Biochemist: The target is an EAL domain-containing protein from Bacillus, possibly just one domain of it, and the binder is a 120-residue nanobody.

The target sequence is: KVTRRLRLEQDLPNAIENNELFLLYQPQIDSKAGKVIGAEALIRWQHPELGLISPFEFIPIAEEMAQIISIGKWTLQKACRQLKEWHSAGFSNLKMGI

The starting nanobody sequence is: QVQLQESGGGLVQAGGSLRLSCAASGSISSIYLMGWYRQAPGKQRELVAAINDDGSTNYANSVKGRFTISRDNAANTVYLQMNSLKPEDTAVYYCNVLVRLDDEQLGTYWGQGTQVTVSS

Computed backbone of the complex, before any changes:
Amino acid sequence: KVTRRLRLEQDLPNAIENNELFLLYQPQIDSKAGKVIGAEALIRWQHPELGLISPFEFIPIAEEMAQIISIGKWTLQKACRQLKEWHSAGFSNLKMGI
Amino acid sequence: QVQLQESGGGLVQAGGSLRLSCAASGSISSIYLMGWYRQAPGKQRELVAAINDDGSTNYANSVKGRFTISRDNAANTVYLQMNSLKPEDTAVYYCNVLVRLDDEQLGTYWGQGTQVTVSS
């Protein structure tokens, strides 16, 4: 029986190329205006068979397998691109946290 | 979690009109921003129009006066009415939404794109 951790270790190296990683965002709300003023990028892994994998589970694996730099670079590129598109669409004061 | 279904593209002669629609479904609490982007071959994806949850809009300069964005909040659907189409409007048009999910996190989602071709 293949353990869950072994399965994640086998699948993580290709997650970027397979489009299995994506970002969600934690909003930062201006309490007086009730408006979104910032967003913190949150990485997620949608595994095709195992479902949504918690970053608390796969980030330590990425660190052990020396993949955290490539995942971090992917995250930064995606978040910065998204922020630029949000600014162009009228969310000009929105700030992004990585 | 969230799926986007785009429709309304096609081939049209210059001066003609098309109306794009994009319906969002899935685990959505609310939608903050809905918009249309386009990408012509060899070019970067660019904003066409966006509409906020309060109804305010933003348009690319190249489409102002010709295109109108609107949304139907009950149907989670955004529309792009494209009039006076020009050959330079030829591109794949993508729907994009910024949504609040049921757990209060924000997600951004892209449609697969719909081809708009304007012939002279």

Where is the binding site?

Structural biologist: It spans a helical stretch of the target from R81 to A89, the loop at G90 and F91, and strand residues including L24 to P27, V36, L42 and R44. The nanobody's framework and CDR2 meet the helix, CDR1 reaches V36 and F91, and CDR3 touches both strands and helix. Numbering is sequential along each chain, with no antibody scheme. All the structures and outcomes here are computed from models of the interface rather than measured.

Biochemist: Each mutant is compared with the parent sequence, the best design up to that point. Does N58G, in CDR2, retain, exceed or fall short of the parent's binding?

Structural biologist: It is predicted to fall short. The binder's N58 hydrogen-bonds to the backbone of target S88 and rests on A89. Glycine has no side chain for either job, which may be why the mutant cannot be placed reliably on the target.

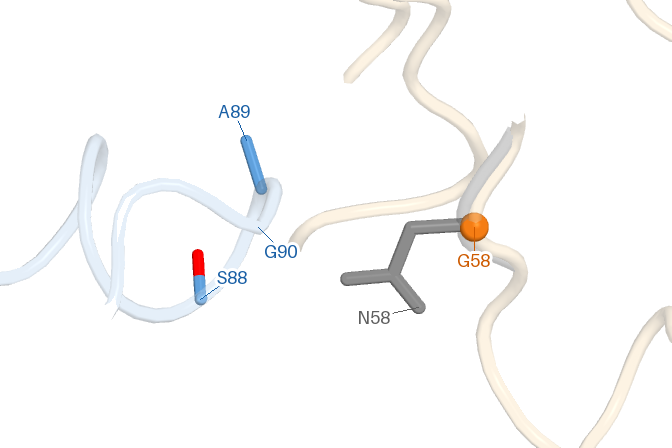
N58G is laid onto the parent's pose beside target S88, A89 and G90, with the old side chain gray, the new one orange and target residues blue. In every panel, a dashed line is a polar contact in that particular model; the description keeps to bonds found in a majority of the models.

Biochemist: Would you keep or drop L101G, in CDR3?

Structural biologist: Drop it; predicted binding suffers. The binder's L101 lies against target L24, a hydrophobic pairing that glycine cannot supply. Glycine may also loosen the loop, though the mutant's pose is too uncertain to tell.

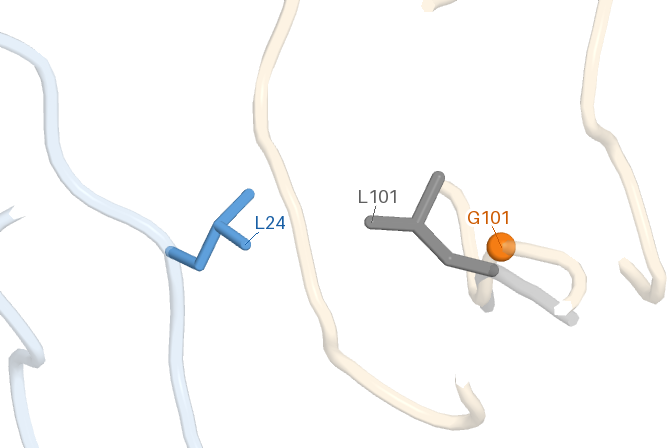
L101G is laid onto the parent's pose near target L24.

Biochemist: Is a mutant combining R100L, L106M and T108E in CDR3 going to bind worse?

Structural biologist: Yes, worse, by the prediction. In the parent, R100 grazes target I29, L106 lies on target Y25 and P27 with a backbone hydrogen bond to Y25, and T108 touches target Q82. A glutamate at 108 might be repelled by target E85, but with three replacements and no dependable pose, the cause stays open.

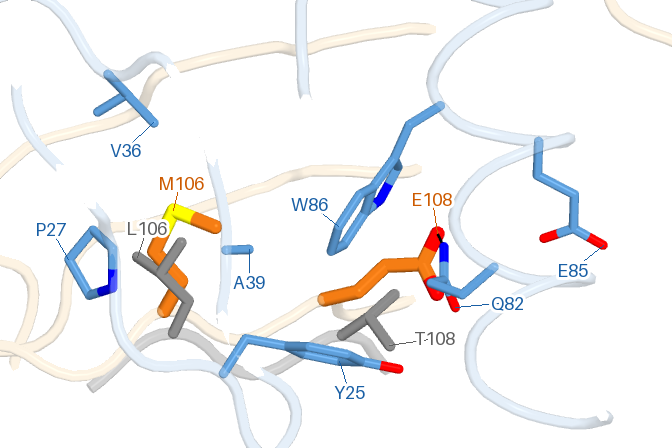
L106M and T108E are shown with target Y25, P27, Q82, E85 and W86.

Biochemist: Would you expect R100I alone to destabilise the complex?

Structural biologist: Yes, the complex is likely destabilised, and no convincing arrangement emerges. The binder's arginine only brushes target I29, so its contacts don't explain the loss.

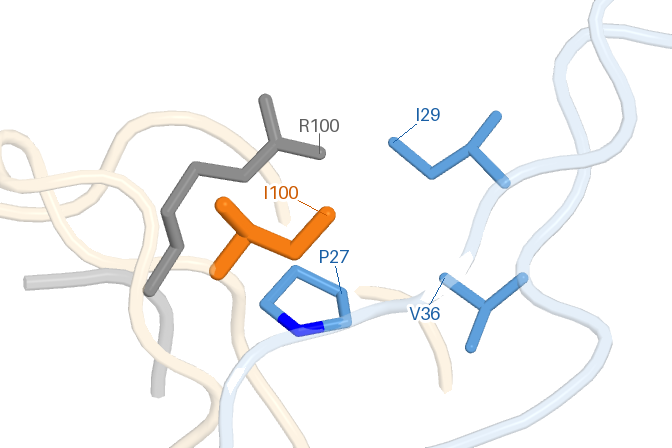
R100I is shown with target P27, I29 and V36.

Biochemist: Is L101M likely to hurt the interaction?

Structural biologist: Yes, it likely does, and the binding geometry becomes uncertain. Methionine is hydrophobic too, but unbranched and more flexible. Taken with the glycine result, this suggests that leucine's particular shape suits target L24.

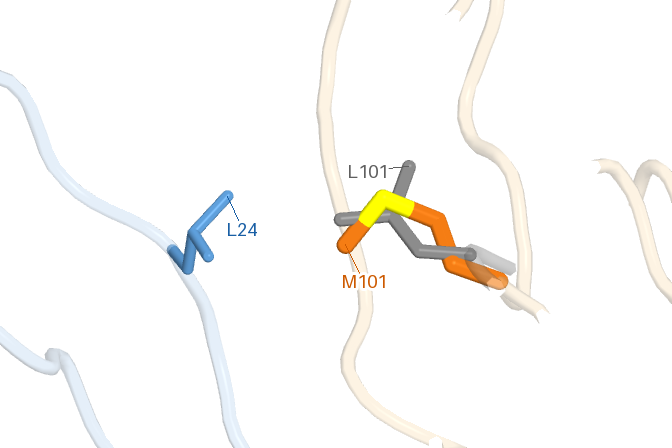
L101M is shown beside target L24.

Biochemist: What would you expect T108Y to do to binding strength?

Structural biologist: Probably weaken it. The binder's small threonine sits against target Q82, near Y25 and W86. An aromatic ring may be too bulky there, although there is no trustworthy pose in which to check for a clash.

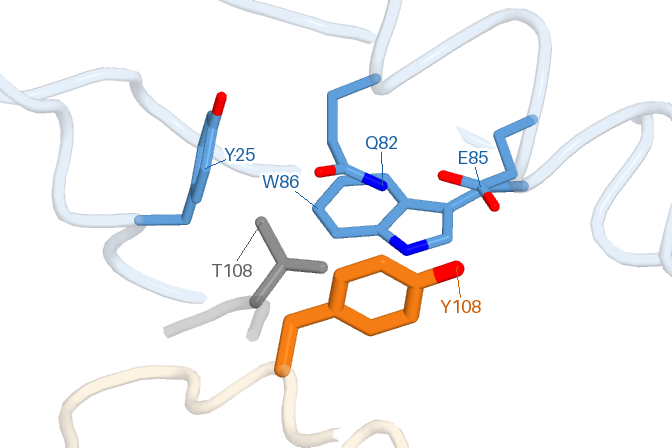
T108Y is shown among target Y25, Q82, E85 and W86.

Biochemist: How does L106M with T108L compare with the parent's binding?

Structural biologist: It falls short in the prediction, with no well-defined placement. These replacements alter the binder side chains that meet target Y25, P27 and Q82. Leucine could crowd position 108, but its effect can't be separated from the methionine's.

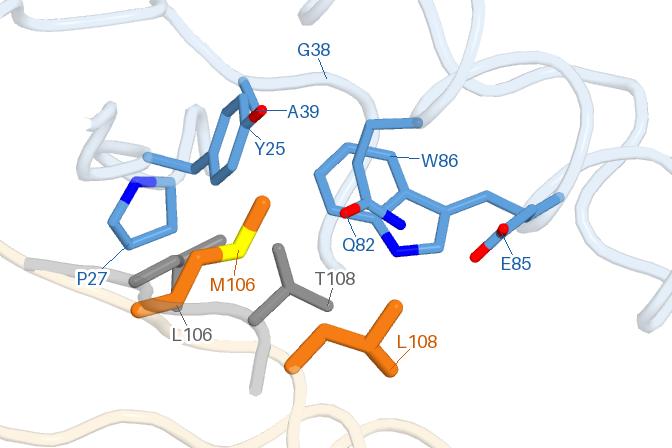
L106M and T108L are shown with target Y25, P27, Q82 and W86.

Biochemist: Keep or drop Y32N in CDR1 together with L101I and L106V?

Structural biologist: Drop them; modelled binding suffers and the pose is in doubt. The parent uses Y32 against target V36, L101 against target L24, and L106 against target Y25 and P27. Shrinking or reshaping them all plausibly spoils the hydrophobic fit, but none can be singled out.

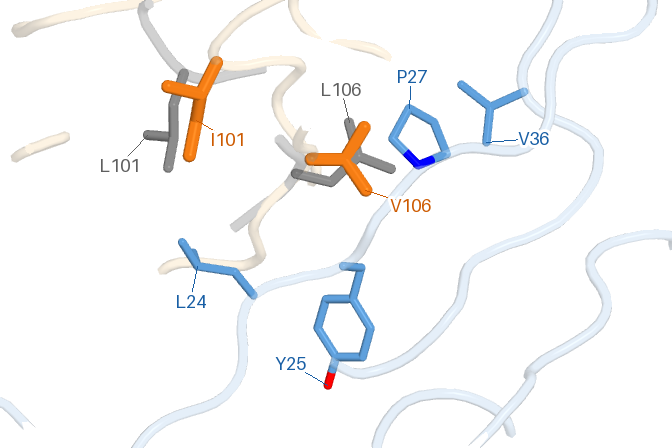
L106V and L101I are shown with target L24, Y25, P27 and V36.

Biochemist: Will E104N with T108V, both in CDR3, bind worse?

Structural biologist: No, better, according to the model, and this becomes the parent sequence. Binder residue 104 only skims target P27 either way. At 108, valine keeps the contact with target Q82 and adds Y25 and W86. It swaps threonine's hydroxyl for a methyl at nearly the same size, which should suit aromatic neighbours. That is a plausible explanation, but removing the charge at 104 could also contribute.

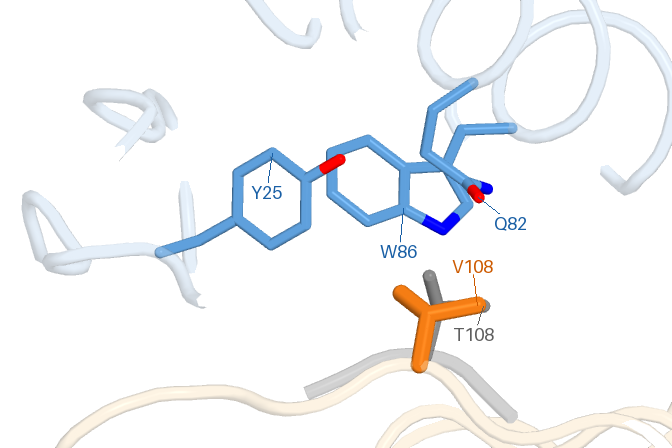
T108V is shown among target Y25, Q82 and W86.

Biochemist: Would Y109R, also in CDR3, destabilise the complex?

Structural biologist: Yes, it is likely destabilised by a large margin, and the nanobody has no reliable placement. Its Y109 makes only glancing contact with target L24, too little to explain this. The ring may instead support the shape of CDR3.

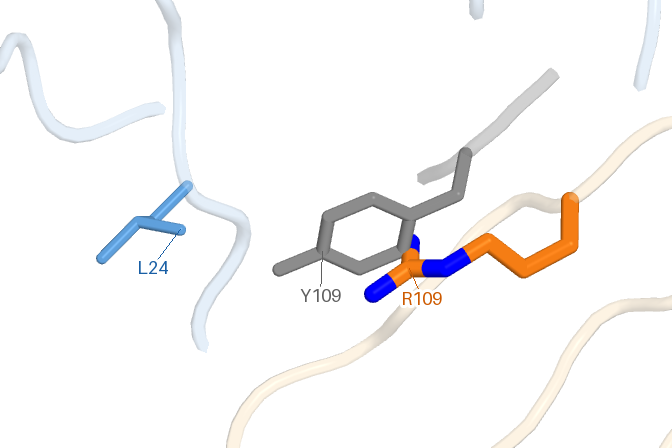
Y109R is shown near target L24.

Biochemist: Is N52K, in CDR2, likely to hurt?

Structural biologist: No, it should actually help, and it joins the parent sequence. The binder's asparagine hardly reaches target F91. Lysine lies against G90 and F91 and hydrogen-bonds to the G90 backbone. Its length probably lets it reach that target loop, with a hydrocarbon stem for packing and an amino group for the bond.

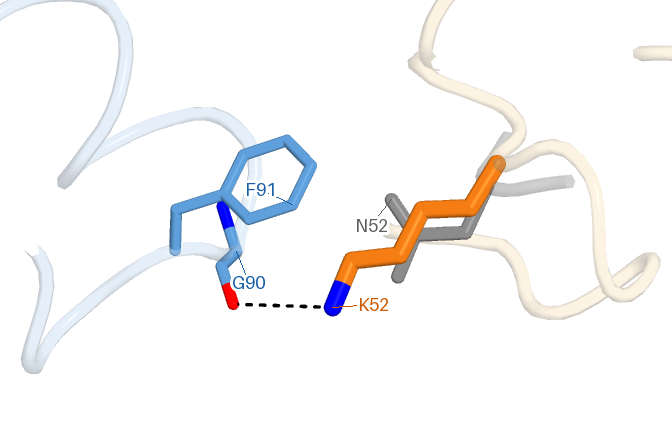
N52K is shown beside target G90 and F91.

Biochemist: What would V108I do to binding?

Structural biologist: Probably weaken it sharply, leaving the pose unresolved. The binder's valine fits against target Y25, Q82 and W86, and isoleucine adds just one carbon. Every residue larger than threonine or valine tried here, alone or in combination, has fared worse, so I infer a tight space.

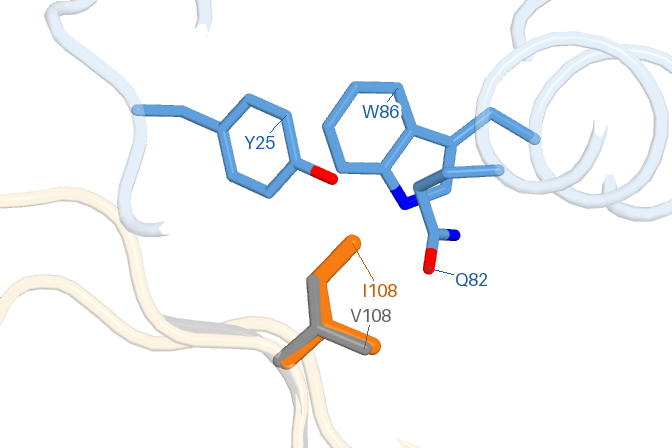
V108I is laid onto the parent's pose among target Y25, Q82 and W86.

Biochemist: Does Q105L, in CDR3, match, exceed or fall short of the parent?

Structural biologist: Its predicted binding exceeds the parent's, so it is carried forward. The binder's glutamine touches target L42 and hydrogen-bonds to R44. Leucine gives up that bond, keeps L42, and gains target L24 and Q26. Covering this partly hydrophobic strand surface seems to be worth more than the polar link.

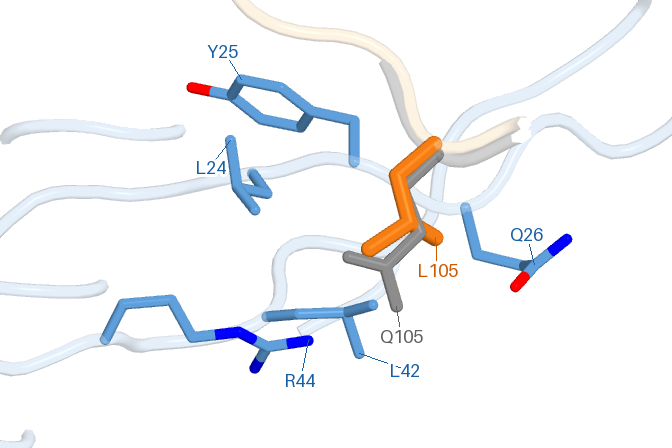
Q105L is shown with target L24, Y25, Q26, L42 and R44.

Biochemist: Would you keep L106M on its own?

Structural biologist: Either way; predicted binding hardly shifts, so the parent stays. Methionine preserves the backbone hydrogen bond to target Y25 and the packing against Y25 and P27. The binder's L101 loses target L24, and its L105 loses target Q26 and L42, with no evident net cost.

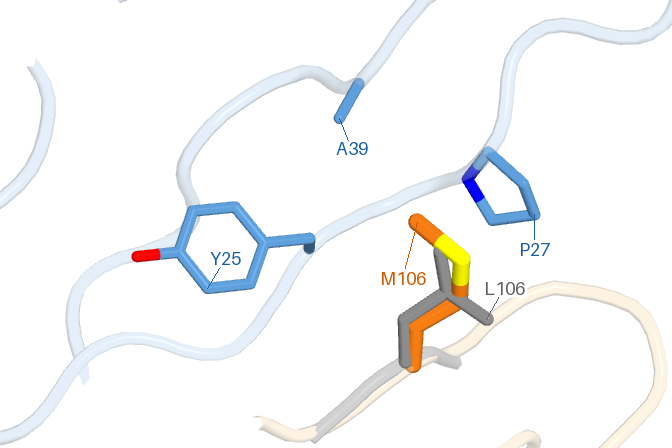
L106M is shown with target Y25, P27 and A39.

Biochemist: Is the combination of Y32G, A50I in CDR2, and L101I going to bind worse?

Structural biologist: Yes, much worse in the model. The binder's Y32 is only lightly touching target V36 in this parent, and glycine makes no lasting contact. I50 meets target A89 as alanine does, while I101 largely slips off target L24. In the framework, Y37 loses its hydrogen bond and packing with target E85, and L47 leaves target S88. A bulkier residue 50 might push the helix away, but all three replacements are suspects.

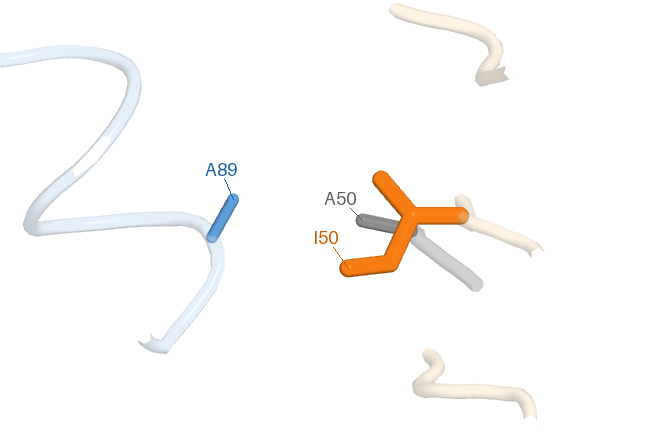
A50I is shown beside target A89.

Biochemist: Would you expect L106V alone to destabilise the complex?

Structural biologist: Yes, it likely does. Valine keeps the backbone bond to target Y25 and still touches Y25 and P27, but the binder's V108 loses target W86. A shorter residue, branched next to the backbone, may shift CDR3 in a way leucine and methionine don't.

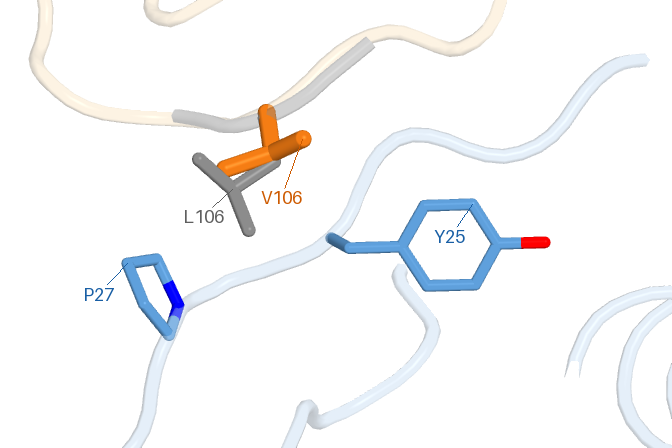
L106V is shown with target Y25 and P27.

Biochemist: Is N58Y likely to hurt the interaction?

Structural biologist: Yes, it likely hurts a great deal. Tyrosine still contacts target A89 but loses the hydrogen bond to the S88 backbone. The binder's Y37 also loses its bond to target E85, and V108 parts from target W86. Since glycine fares poorly too, asparagine's compact amide appears to help seat the nanobody on the helix.

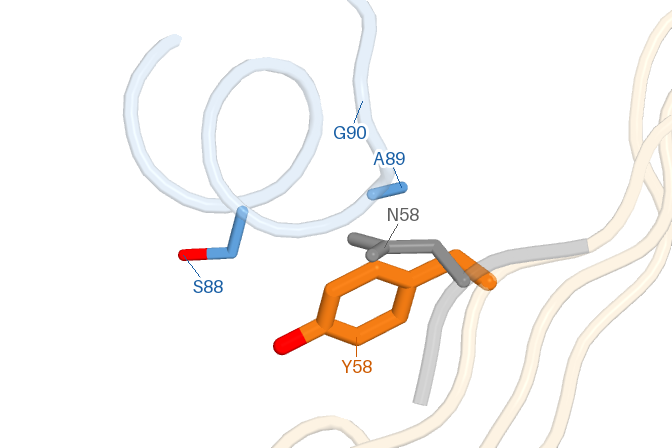
N58Y is shown with target S88, A89 and G90.

Biochemist: What would S29Y in CDR1, with R100F and L106M, do to binding?

Structural biologist: Probably strengthen it, and all three enter the parent sequence. Binder residue 29 has no persistent target contact before or after. R100 has none in this parent, whereas F100 rests on target P27, and M106 keeps leucine's contacts. The binder's Y32 gains target F91, while K52 loses its bond to target G90 and L105 loses target Q26 and L42.

Aromatic rings pack well against proline, which could explain why phenylalanine suits position 100 when the earlier isoleucine does not. L106M alone is about neutral, but neither R100F nor S29Y is isolated, so the credit belongs to the set.

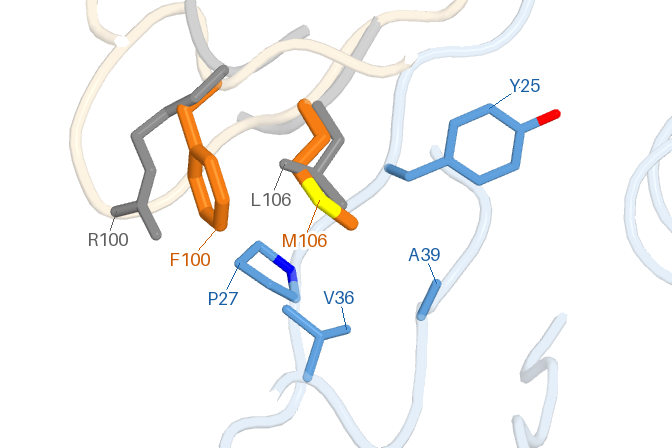
L106M and R100F are shown with target Y25, P27, V36 and A39.

Biochemist: Does D103E, in CDR3, retain, exceed or fall short of the parent's binding?

Structural biologist: It is predicted to retain it, and the parent is unchanged. Both acidic side chains merely brush target P27. The binder's M106 gains a contact with target V36, to no clear benefit.

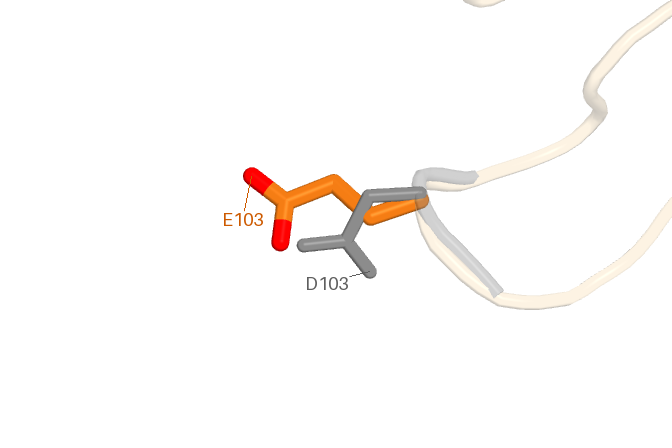
D103E is shown with no target residue close enough to draw.

Biochemist: Which design is best overall?

Structural biologist: The one carrying S29Y, N52K, R100F, E104N, Q105L, L106M and T108V. Its predicted binding is far better than the starting design's, and its interface is modelled with confidence.

Its sequence is: QVQLQESGGGLVQAGGSLRLSCAASGSIYSIYLMGWYRQAPGKQRELVAAIKDDGSTNYANSVKGRFTISRDNAANTVYLQMNSLKPEDTAVYYCNVLVFLDDNLMGVYWGQGTQVTVSS

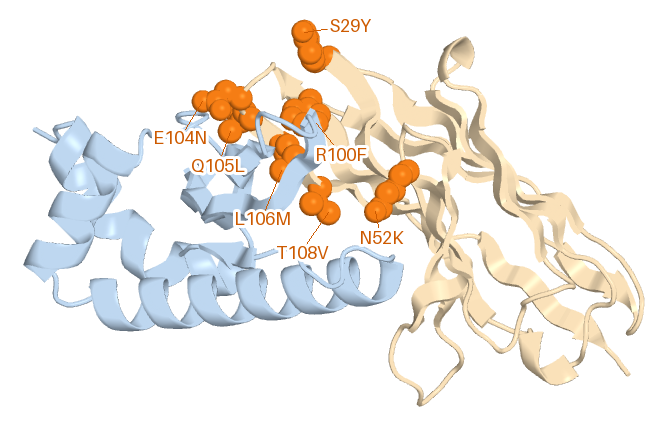
The whole final complex is shown with the target pale blue, the binder pale orange and the side chains that differ from the start as orange spheres.

Biochemist: So what does this target want from a binder?

Structural biologist: Along the helix, the predictions favor keeping the binder's original contacts. Y37, R45 and W110 surround target E85, with R45 forming a salt bridge, while L47 and A50 meet target A89 and L98 meets target W86. Of these, only A50 is varied, and never alone. Binder position 58 favors asparagine for its bond to the target's S88 backbone, and 108 a small side chain, with valine fitting against target Y25, Q82 and W86.

On the strands, the predictions favor hydrophobic residues of the appropriate shape: leucines at binder 101 and 105 against target L24, leucine or methionine at 106 with its backbone bonded to target Y25, and possibly phenylalanine at 100 on target P27. Target F91 is covered by the binder's Y32, L33 and long K52 side chain, with Y32 also bonding to the target's V36 backbone.

In the binder, they argue against anything larger than valine at 108, glycine or tyrosine at 58, glycine or methionine at 101, and valine at 106. They also disfavor R100I and Y109R, so even a residue with little target contact may not be free to change.